Engineer: The target is a BrnT family toxin: MAKARFEWDSEKDQDNQKKHGVSFASAQFSFTDPNRVIAEDLSHSGTEKRYYCFGRVRDGILTVRFTYRGQVIRIFGAGYWRKGRQIYEQENKIHKRASRKIKDRY

The starting design is a nanobody: QVQLQESGGGLVQPGGSLRLSCAASGFTFDLFYMSWVRQAPGEGREWVSSIDGLSGRTYYADSVKGRFTIARDNVKNTLYLLMDSLKSDDTAVYYCARKDIITNRYSWGQGTQVTVSS

This is the structural model for those sequences.
Amino acid sequence: MAKARFEWDSEKDQDNQKKHGVSFASAQFSFTDPNRVIAEDLSHSGTEKRYYCFGRVRDGILTVRFTYRGQVIRIFGAGYWRKGRQIYEQENKIHKRASRKIKDRY
Amino acid sequence: QVQLQESGGGLVQPGGSLRLSCAASGFTFDLFYMSWVRQAPGEGREWVSSIDGLSGRTYYADSVKGRFTIARDNVKNTLYLLMDSLKSDDTAVYYCARKDIITNRYSWGQGTQVTVSS
């Protein structure tokens, strides 16, 4: 695995813990899940691209919001999100089909 | 916008080797899972191999396991497929692919033709 560095704003981390019960220190472990899924947040229209990581942390699939620059992952939100769990489960069903053809839906 | 350009295909004899390349731009390459997919004449597209961006973990279809090697260079934003021990069944157009998870759409290039001729 390529070495990735993590950073975050301590105030946002504290707020996230109060709102969602998830620390960013814990959220970084979603990236070590070999089955995690990375997606671009296409609803974001700003100058800096935003991403999701969907990965297993403890008993659930965590959705982690981050930006990525210079091989640094900057976490700015994390929570257990039902849609993120659904995406994780659907995408991992595909990865476990190593010998199966990919359907072209377009 | 996502752009993928495949190259390195050609005509080769059975048992031969080829190295395919895919130049990628328009997205943060090293974050994303990348795949090779092939399409033989008159058939649907068949998944060949995938490689994870951050972990580098690799996956292969049973039909190519042991013969093909997927690799990536995150500095050059390039995906590779090293193909050894080629068979006539490997004849296809090979595409480099990235799936957009949120829209459930694939981005792929023009493809590169691999022909294994006895």

How does it sit?

Analyst: The structures and binding outcomes here are all computed, and none has been measured. Numbering is sequential along each chain. In CDR1, T28, D30, L31 and F32 cover a patch including target Y51, F66 and Y68. CDR2 meets target P34 and R36. In CDR3, I101 and I102 rest on target A39, and K99 forms a salt bridge with target E91. Framework E43, R45 and W47 hold the target's C-terminal tail.

Engineer: Would I102→L/T103→R mature affinity? Binder I102 rests on target A39, and T103 grazes target L42.

Analyst: Yes, predicted affinity improves, and this becomes the baseline. L102 keeps target A39 and adds Y52, while R103 lies against target L42. Leucine's different branching and arginine's length probably give better reach, though their shares can't be separated.

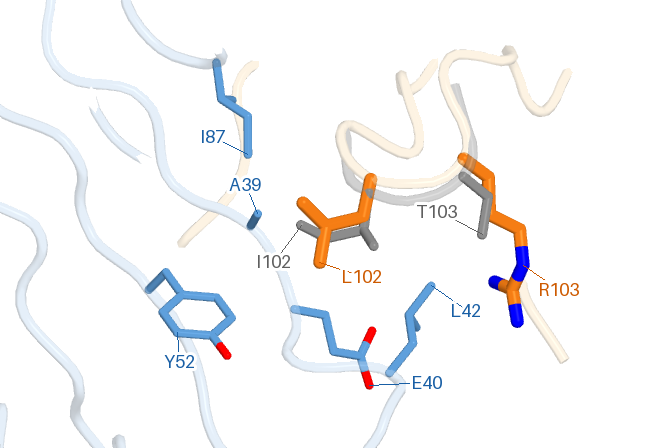
I102→L/T103→R, with old side chains gray, new ones orange, and target residues including A39, L42 and Y52 blue. The close-ups each come from a single predicted structure, whose polar contacts are dashed; the discussion ignores those that don't recur across predictions.

Engineer: Is the target held less tightly after F29→D/Y33→I/I101→L? F29 has no lasting contact, Y33 meets target H95, and I101 meets target V37, A39 and E91.

Analyst: Yes, far less tightly in the prediction. The pose moves: D29 reaches target Y68, but I33 loses contact and L101 only skims the surface. Lost hydrogen bonds from T28 and D30 to the target's tyrosines may contribute.

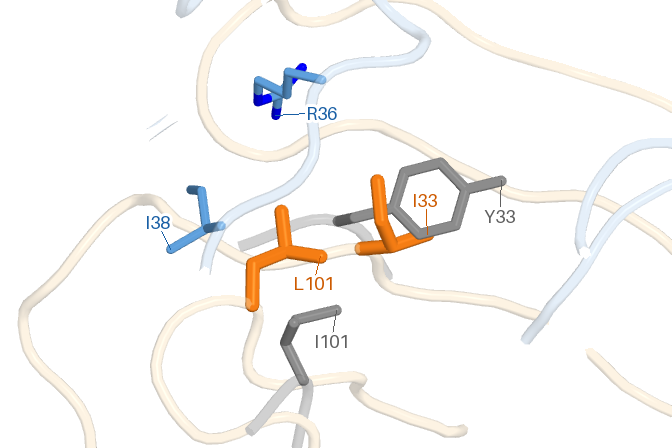
I101→L/Y33→I near target R36 and I38, with the old binder laid onto the new pose.

Engineer: Does binding go down with D30→R/L54→D/Y59→R? D30 hydrogen-bonds to target Y68, L54 now touches target F31, I38 and Y68, and Y59 brushes target P34.

Analyst: Yes, predicted binding drops steeply, and no reliable pose emerges. Placing aspartate against a hydrophobic patch is one plausible cost.

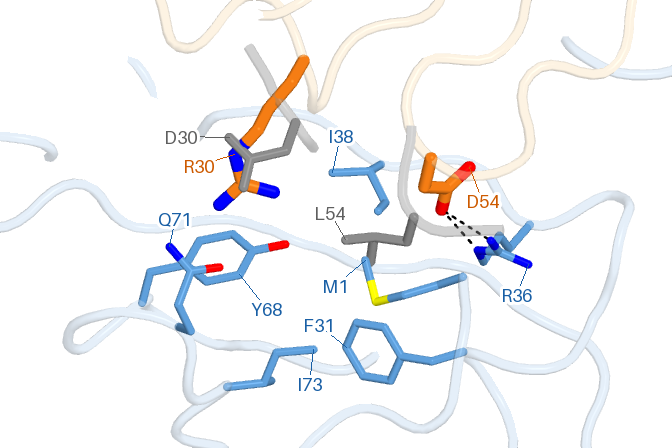
L54→D/D30→R with target F31, I38 and Y68.

Engineer: Assess whether Y33→N/D100→S damages binding. Y33 leans on target H95, and D100 grazes target L42.

Analyst: It does; modelled binding suffers badly. N33 loses the histidine, S100 remains marginal, and framework contacts with target Y106 disappear. Neither edit can be blamed alone.

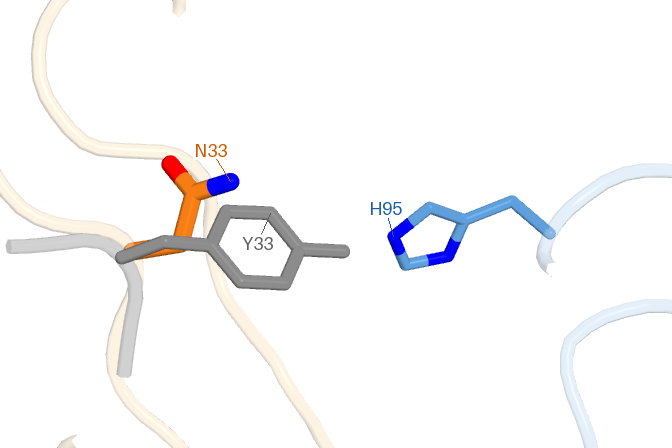
Y33→N beside target H95.

Engineer: Is F32→V/S55→D/R103→V affinity-maturing? F32 covers target I38, A39 and Y51, S55 skims target R36, and R103 meets target L42.

Analyst: No, it greatly erodes predicted affinity. Neither valine holds a contact, D55 still only skims the arginine, and the binder shifts. Valine is probably too short to replace those larger side chains.

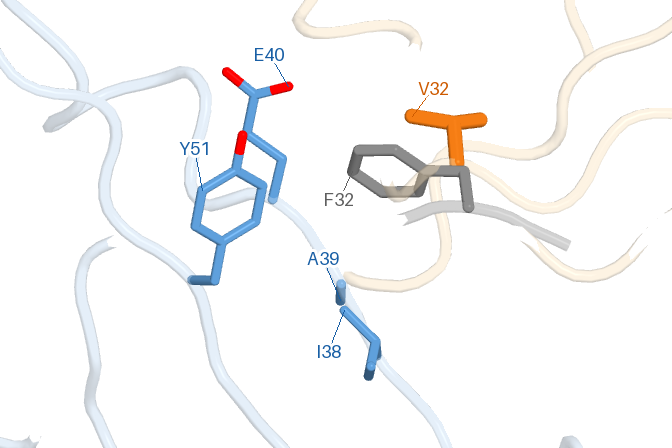
F32→V with target I38, A39, E40 and Y51.

Engineer: Does Y33→Q alone loosen the hold? It replaces the ring lying against target H95.

Analyst: No, the predicted hold is tighter, and Q33 joins the baseline. Glutamine makes no stable contact, and binder D52 loses its salt bridge to target R36, so the contacts don't explain the gain. Packing against target H95 appears dispensable.

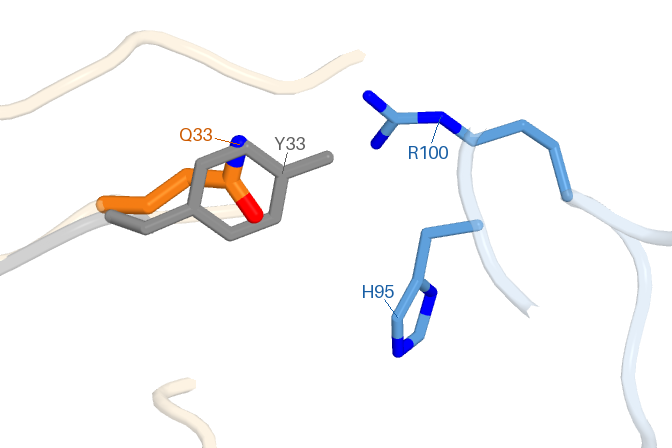
Y33→Q with target H95 and R100.

Engineer: Does binding fall after K99→Y/I101→V? K99 pairs with target E91, and I101 touches target V37, A39 and E91.

Analyst: Yes, computed binding falls sharply. Y99 hydrogen-bonds to target E91 and rests against it, while V101 loses target A39. A neutral tyrosine may be a poor substitute for the charge pair, though the edits aren't separated here.

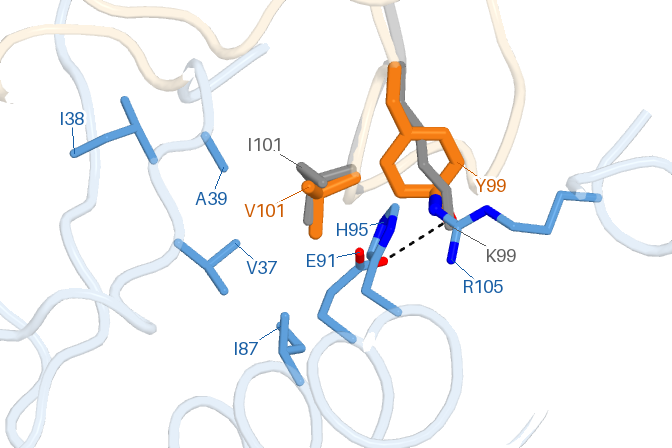
K99→Y/I101→V with target V37, A39 and E91.

Engineer: Does Q33→I/Y106→E do damage? Q33 has no regular partner, and binder Y106 brushes target D104 and Y106.

Analyst: It does; predicted binding suffers heavily. I33 meets target P34 and R36 in an altered pose, and E106 holds nothing. That movement may be the cost, since F32 leaves target A39 and Y51, and L102 leaves target Y52.

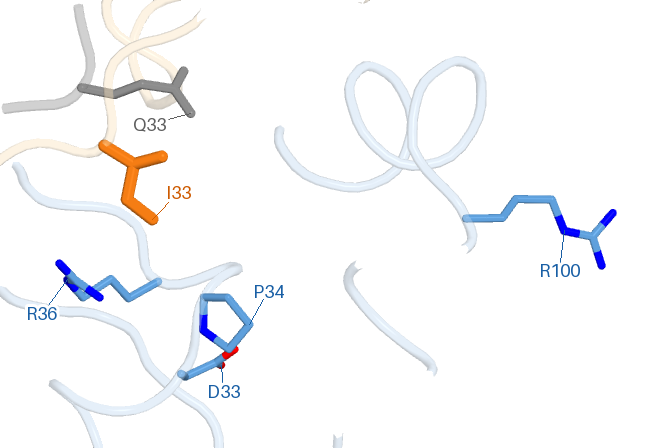
Q33→I near target P34 and R36.

Engineer: Would K99→W/Y106→E mature affinity? It replaces the lysine paired with target E91 and the tyrosine brushing the target's tail.

Analyst: No, expected affinity is much lower. W99 lies against target R105, and E106 hydrogen-bonds to target Y106. These contacts apparently fail to make up for the lost salt bridge.

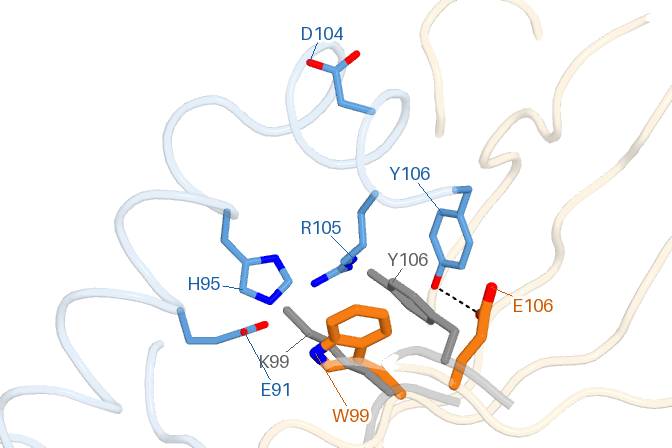
K99→W/Y106→E with target E91, R105 and Y106.

Engineer: Is binding less tight with F27→Y/L31→S/R105→Y? F27 has no persistent contact, L31 nestles among target Y51, F66 and Y68, and binder R105 touches target Y106.

Analyst: Yes, it is predicted to be far looser, with no dependable placement. Small, polar serine probably can't cover the aromatic patch as leucine does, but the other edits may also matter.

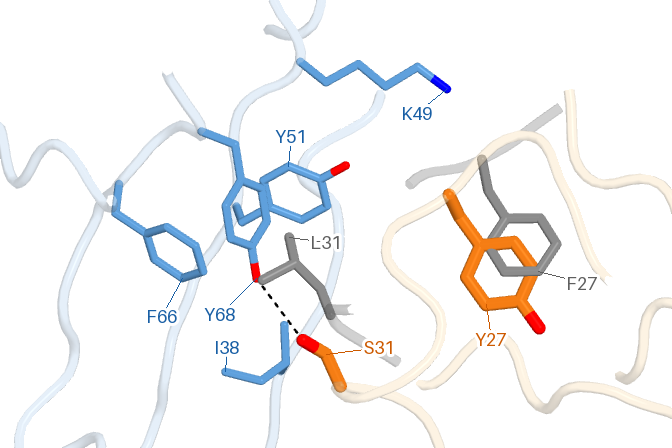
L31→S/F27→Y with target Y51, F66 and Y68.

Engineer: Does binding decline with Q33→Y/K99→F/L102→I? Q33 is unengaged, K99 pairs with target E91, and L102 touches target A39 and Y52.

Analyst: Yes, modelled binding declines greatly, and the pose is uncertain. Two edits restore starting residues, and phenylalanine cannot form a salt bridge, so the costs may add up.

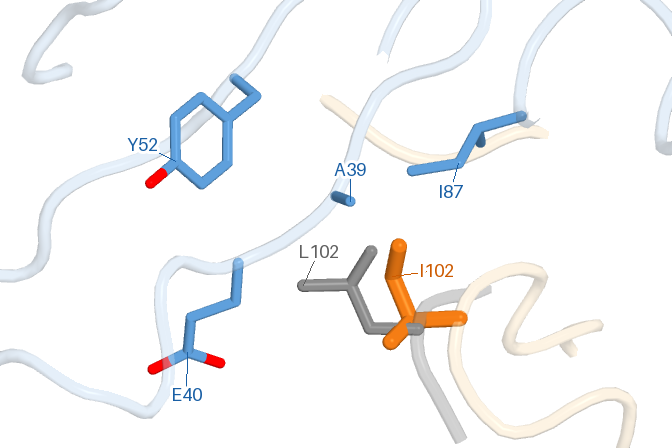
L102→I with target A39 and Y52.

Engineer: Assess whether D30→E/K99→R/I101→V harms binding. D30 now simply rests on target Y68, K99 pairs with target E91, and I101 covers target V37, A39 and E91.

Analyst: It doesn't; predicted binding improves, and all three enter the baseline. E30 hydrogen-bonds to target Y68, R99 adds packing to the salt bridge, and V101 keeps isoleucine's partners. Binder W108 also gains a hydrogen bond to target D104. Keeping each charge while extending its reach may be what helps.

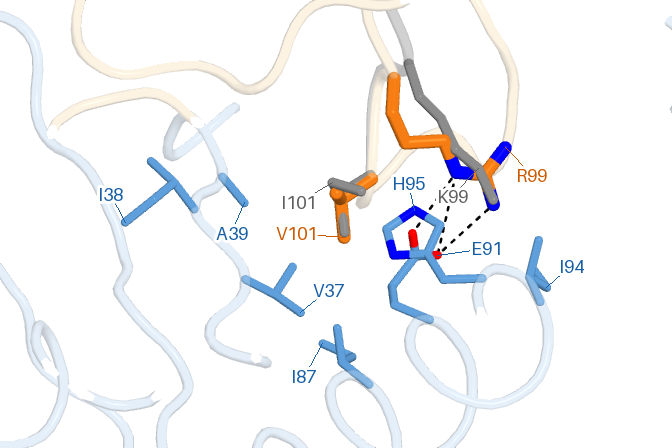
K99→R/I101→V with target V37, A39 and E91.

Engineer: Would L102→F/R105→L/Y106→I count as maturation? L102 touches target A39, L42 and Y52, binder R105 meets target Y106, and binder Y106 meets target I102.

Analyst: No, predicted affinity erodes severely. The binder repositions, F102 trades target L42 for I87, L105 loses contact, and I106 meets target Y106. Binder R99 ends up near target R105, and W108 leaves target D104, so charge repulsion and a disturbed tail could both contribute.

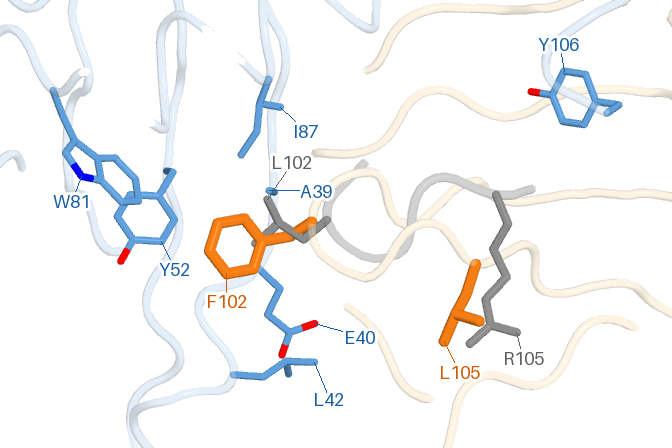
L102→F/R105→L with target L42, Y52, I87 and Y106.

Engineer: Is the target bound less tightly after V101→I? The valine sits against target V37, A39 and E91.

Analyst: Yes, less tightly by prediction. Isoleucine has the same partners, so the contacts offer no explanation, though its extra carbon may fit less comfortably. This isolates a preference for valine in this baseline, and points toward tyrosine as the trouble in K99→Y/I101→V.

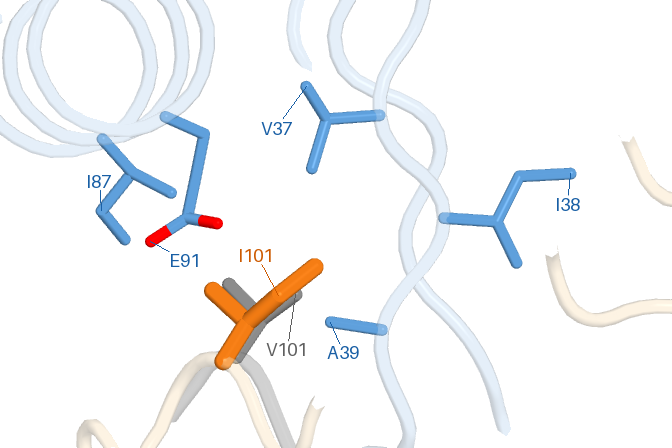
V101→I with target V37, A39 and E91.

Engineer: Does binding go down with L102→K/R103→I? Both old residues touch target L42, and L102 also meets target A39 and Y52.

Analyst: Yes, computed binding goes far down. K102 retains only target A39, and I103 makes no lasting contact. A charged lysine probably suits this largely hydrophobic surface poorly, and isoleucine may lack arginine's reach.

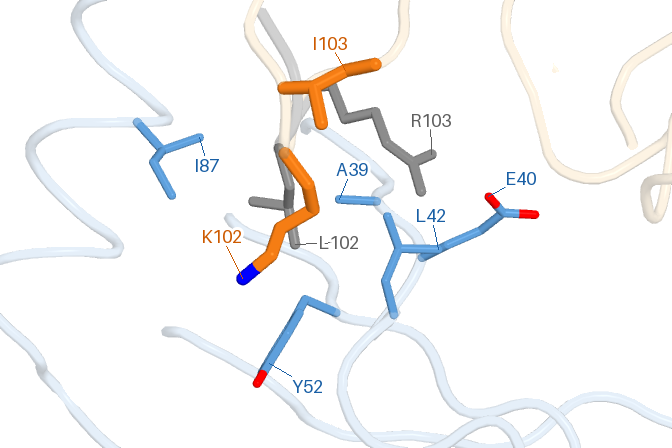
L102→K/R103→I with target A39, L42 and Y52.

Engineer: Does L102→I/R103→T hurt? It restores the starting pair at those same contacts with target A39, L42 and Y52.

Analyst: It does; predicted binding weakens. Binder I102 keeps target A39 and Y52, but neither residue holds target L42. As with the forward edits, contact with that leucine appears useful.

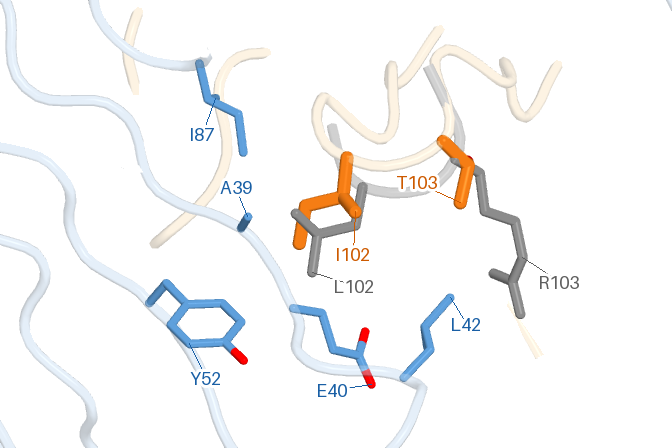
L102→I/R103→T with target A39, L42 and Y52.

Engineer: Would R99→N mature affinity? The arginine lies along target E91 and forms a salt bridge with it.

Analyst: No, predicted affinity drops greatly. N99 hydrogen-bonds to target E91 and R105, while W108 loses target D104. This single edit is the clearest suggestion that hydrogen bonding cannot replace a long, positive side chain here.

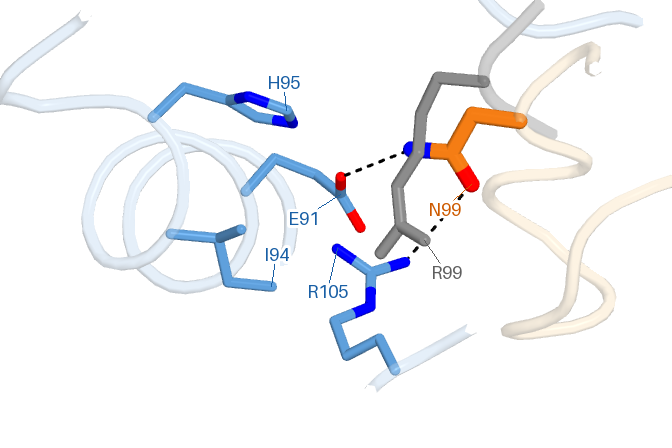
R99→N with target E91 and R105.

Engineer: Is the hold looser after L31→Y/R99→W? L31 sits among target Y51, F66 and Y68, and R99 pairs with target E91.

Analyst: Yes, it is expected to be much looser, and the binder has no trustworthy pose. Losing the positive charge again is a likely cause, and tyrosine may also crowd the aromatic patch.

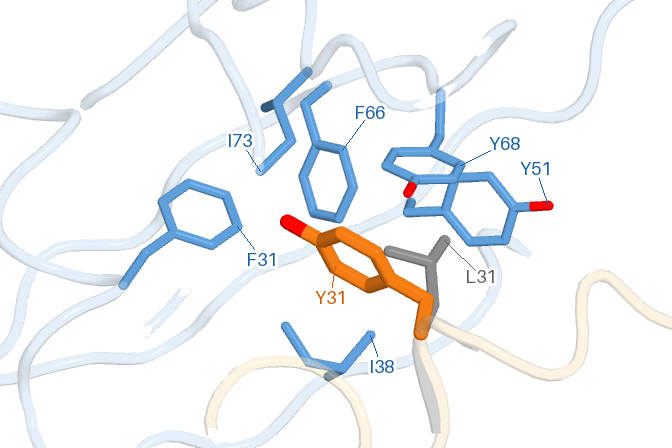
L31→Y near target Y51, F66 and Y68, with the variant laid onto the earlier design's pose.

Engineer: Does binding fall with L31→W/S55→K? L31 occupies that same aromatic patch, and S55 grazes target A2 and R36.

Analyst: Yes, modelled binding falls a long way. W31 keeps target Y68 but exchanges Y51 and F66 for F31, I38 and I73, while K55 just brushes target T32. Tryptophan may be too bulky for leucine's place, although the lysine could share responsibility.

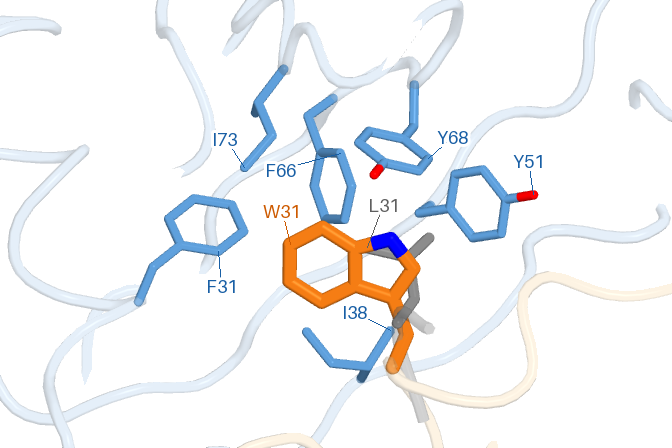
L31→W with target F31, I38, Y51, F66, Y68 and I73.

Engineer: Which design comes out best overall?

Analyst: The baseline carrying D30→E/Y33→Q/K99→R/I101→V/I102→L/T103→R. It is predicted to bind far better than the start, with a confidently modelled interface. Its sequence is: QVQLQESGGGLVQPGGSLRLSCAASGFTFELFQMSWVRQAPGEGREWVSSIDGLSGRTYYADSVKGRFTIARDNVKNTLYLLMDSLKSDDTAVYYCARRDVLRNRYSWGQGTQVTVSS

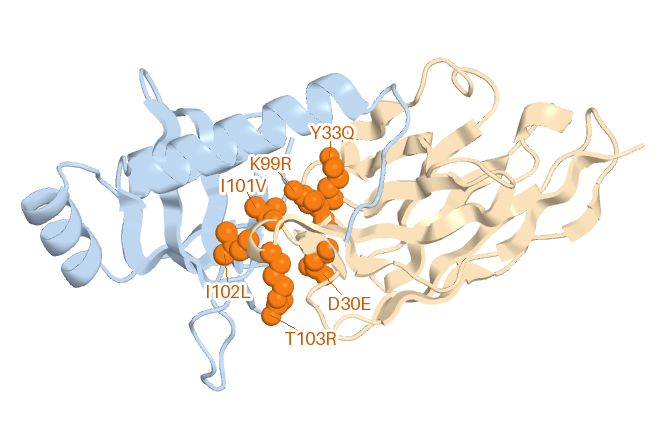
The final complex, with the target pale blue, the binder pale orange, and side chains that differ from the start as orange spheres.

Engineer: What does this target want from a binder?

Analyst: The predictions favor a long, positive side chain at binder position 99, facing target E91. Every variant with a neutral residue there fares much worse. Nearby, they favor compact valine at 101 against target V37 and A39, and leucine at 102 with arginine at 103, together covering target A39, L42 and Y52.

In CDR1, the favored design has T28 and an acidic residue at 30 hydrogen-bonding to target Y51 and Y68, with hydrophobic L31 and F32 covering the surrounding patch. Glutamine is preferred to tyrosine at 33, for reasons the contacts don't reveal. Framework E43, R45, W47 and W108 hold the target's tail, though no variant changes them.

The predictions argue against removing the charge at 99. More tentatively, because those edits come in groups, they also disfavor charges at hydrophobic positions 54 and 102, much smaller or larger residues at 31, and shorter ones at 32 and 103.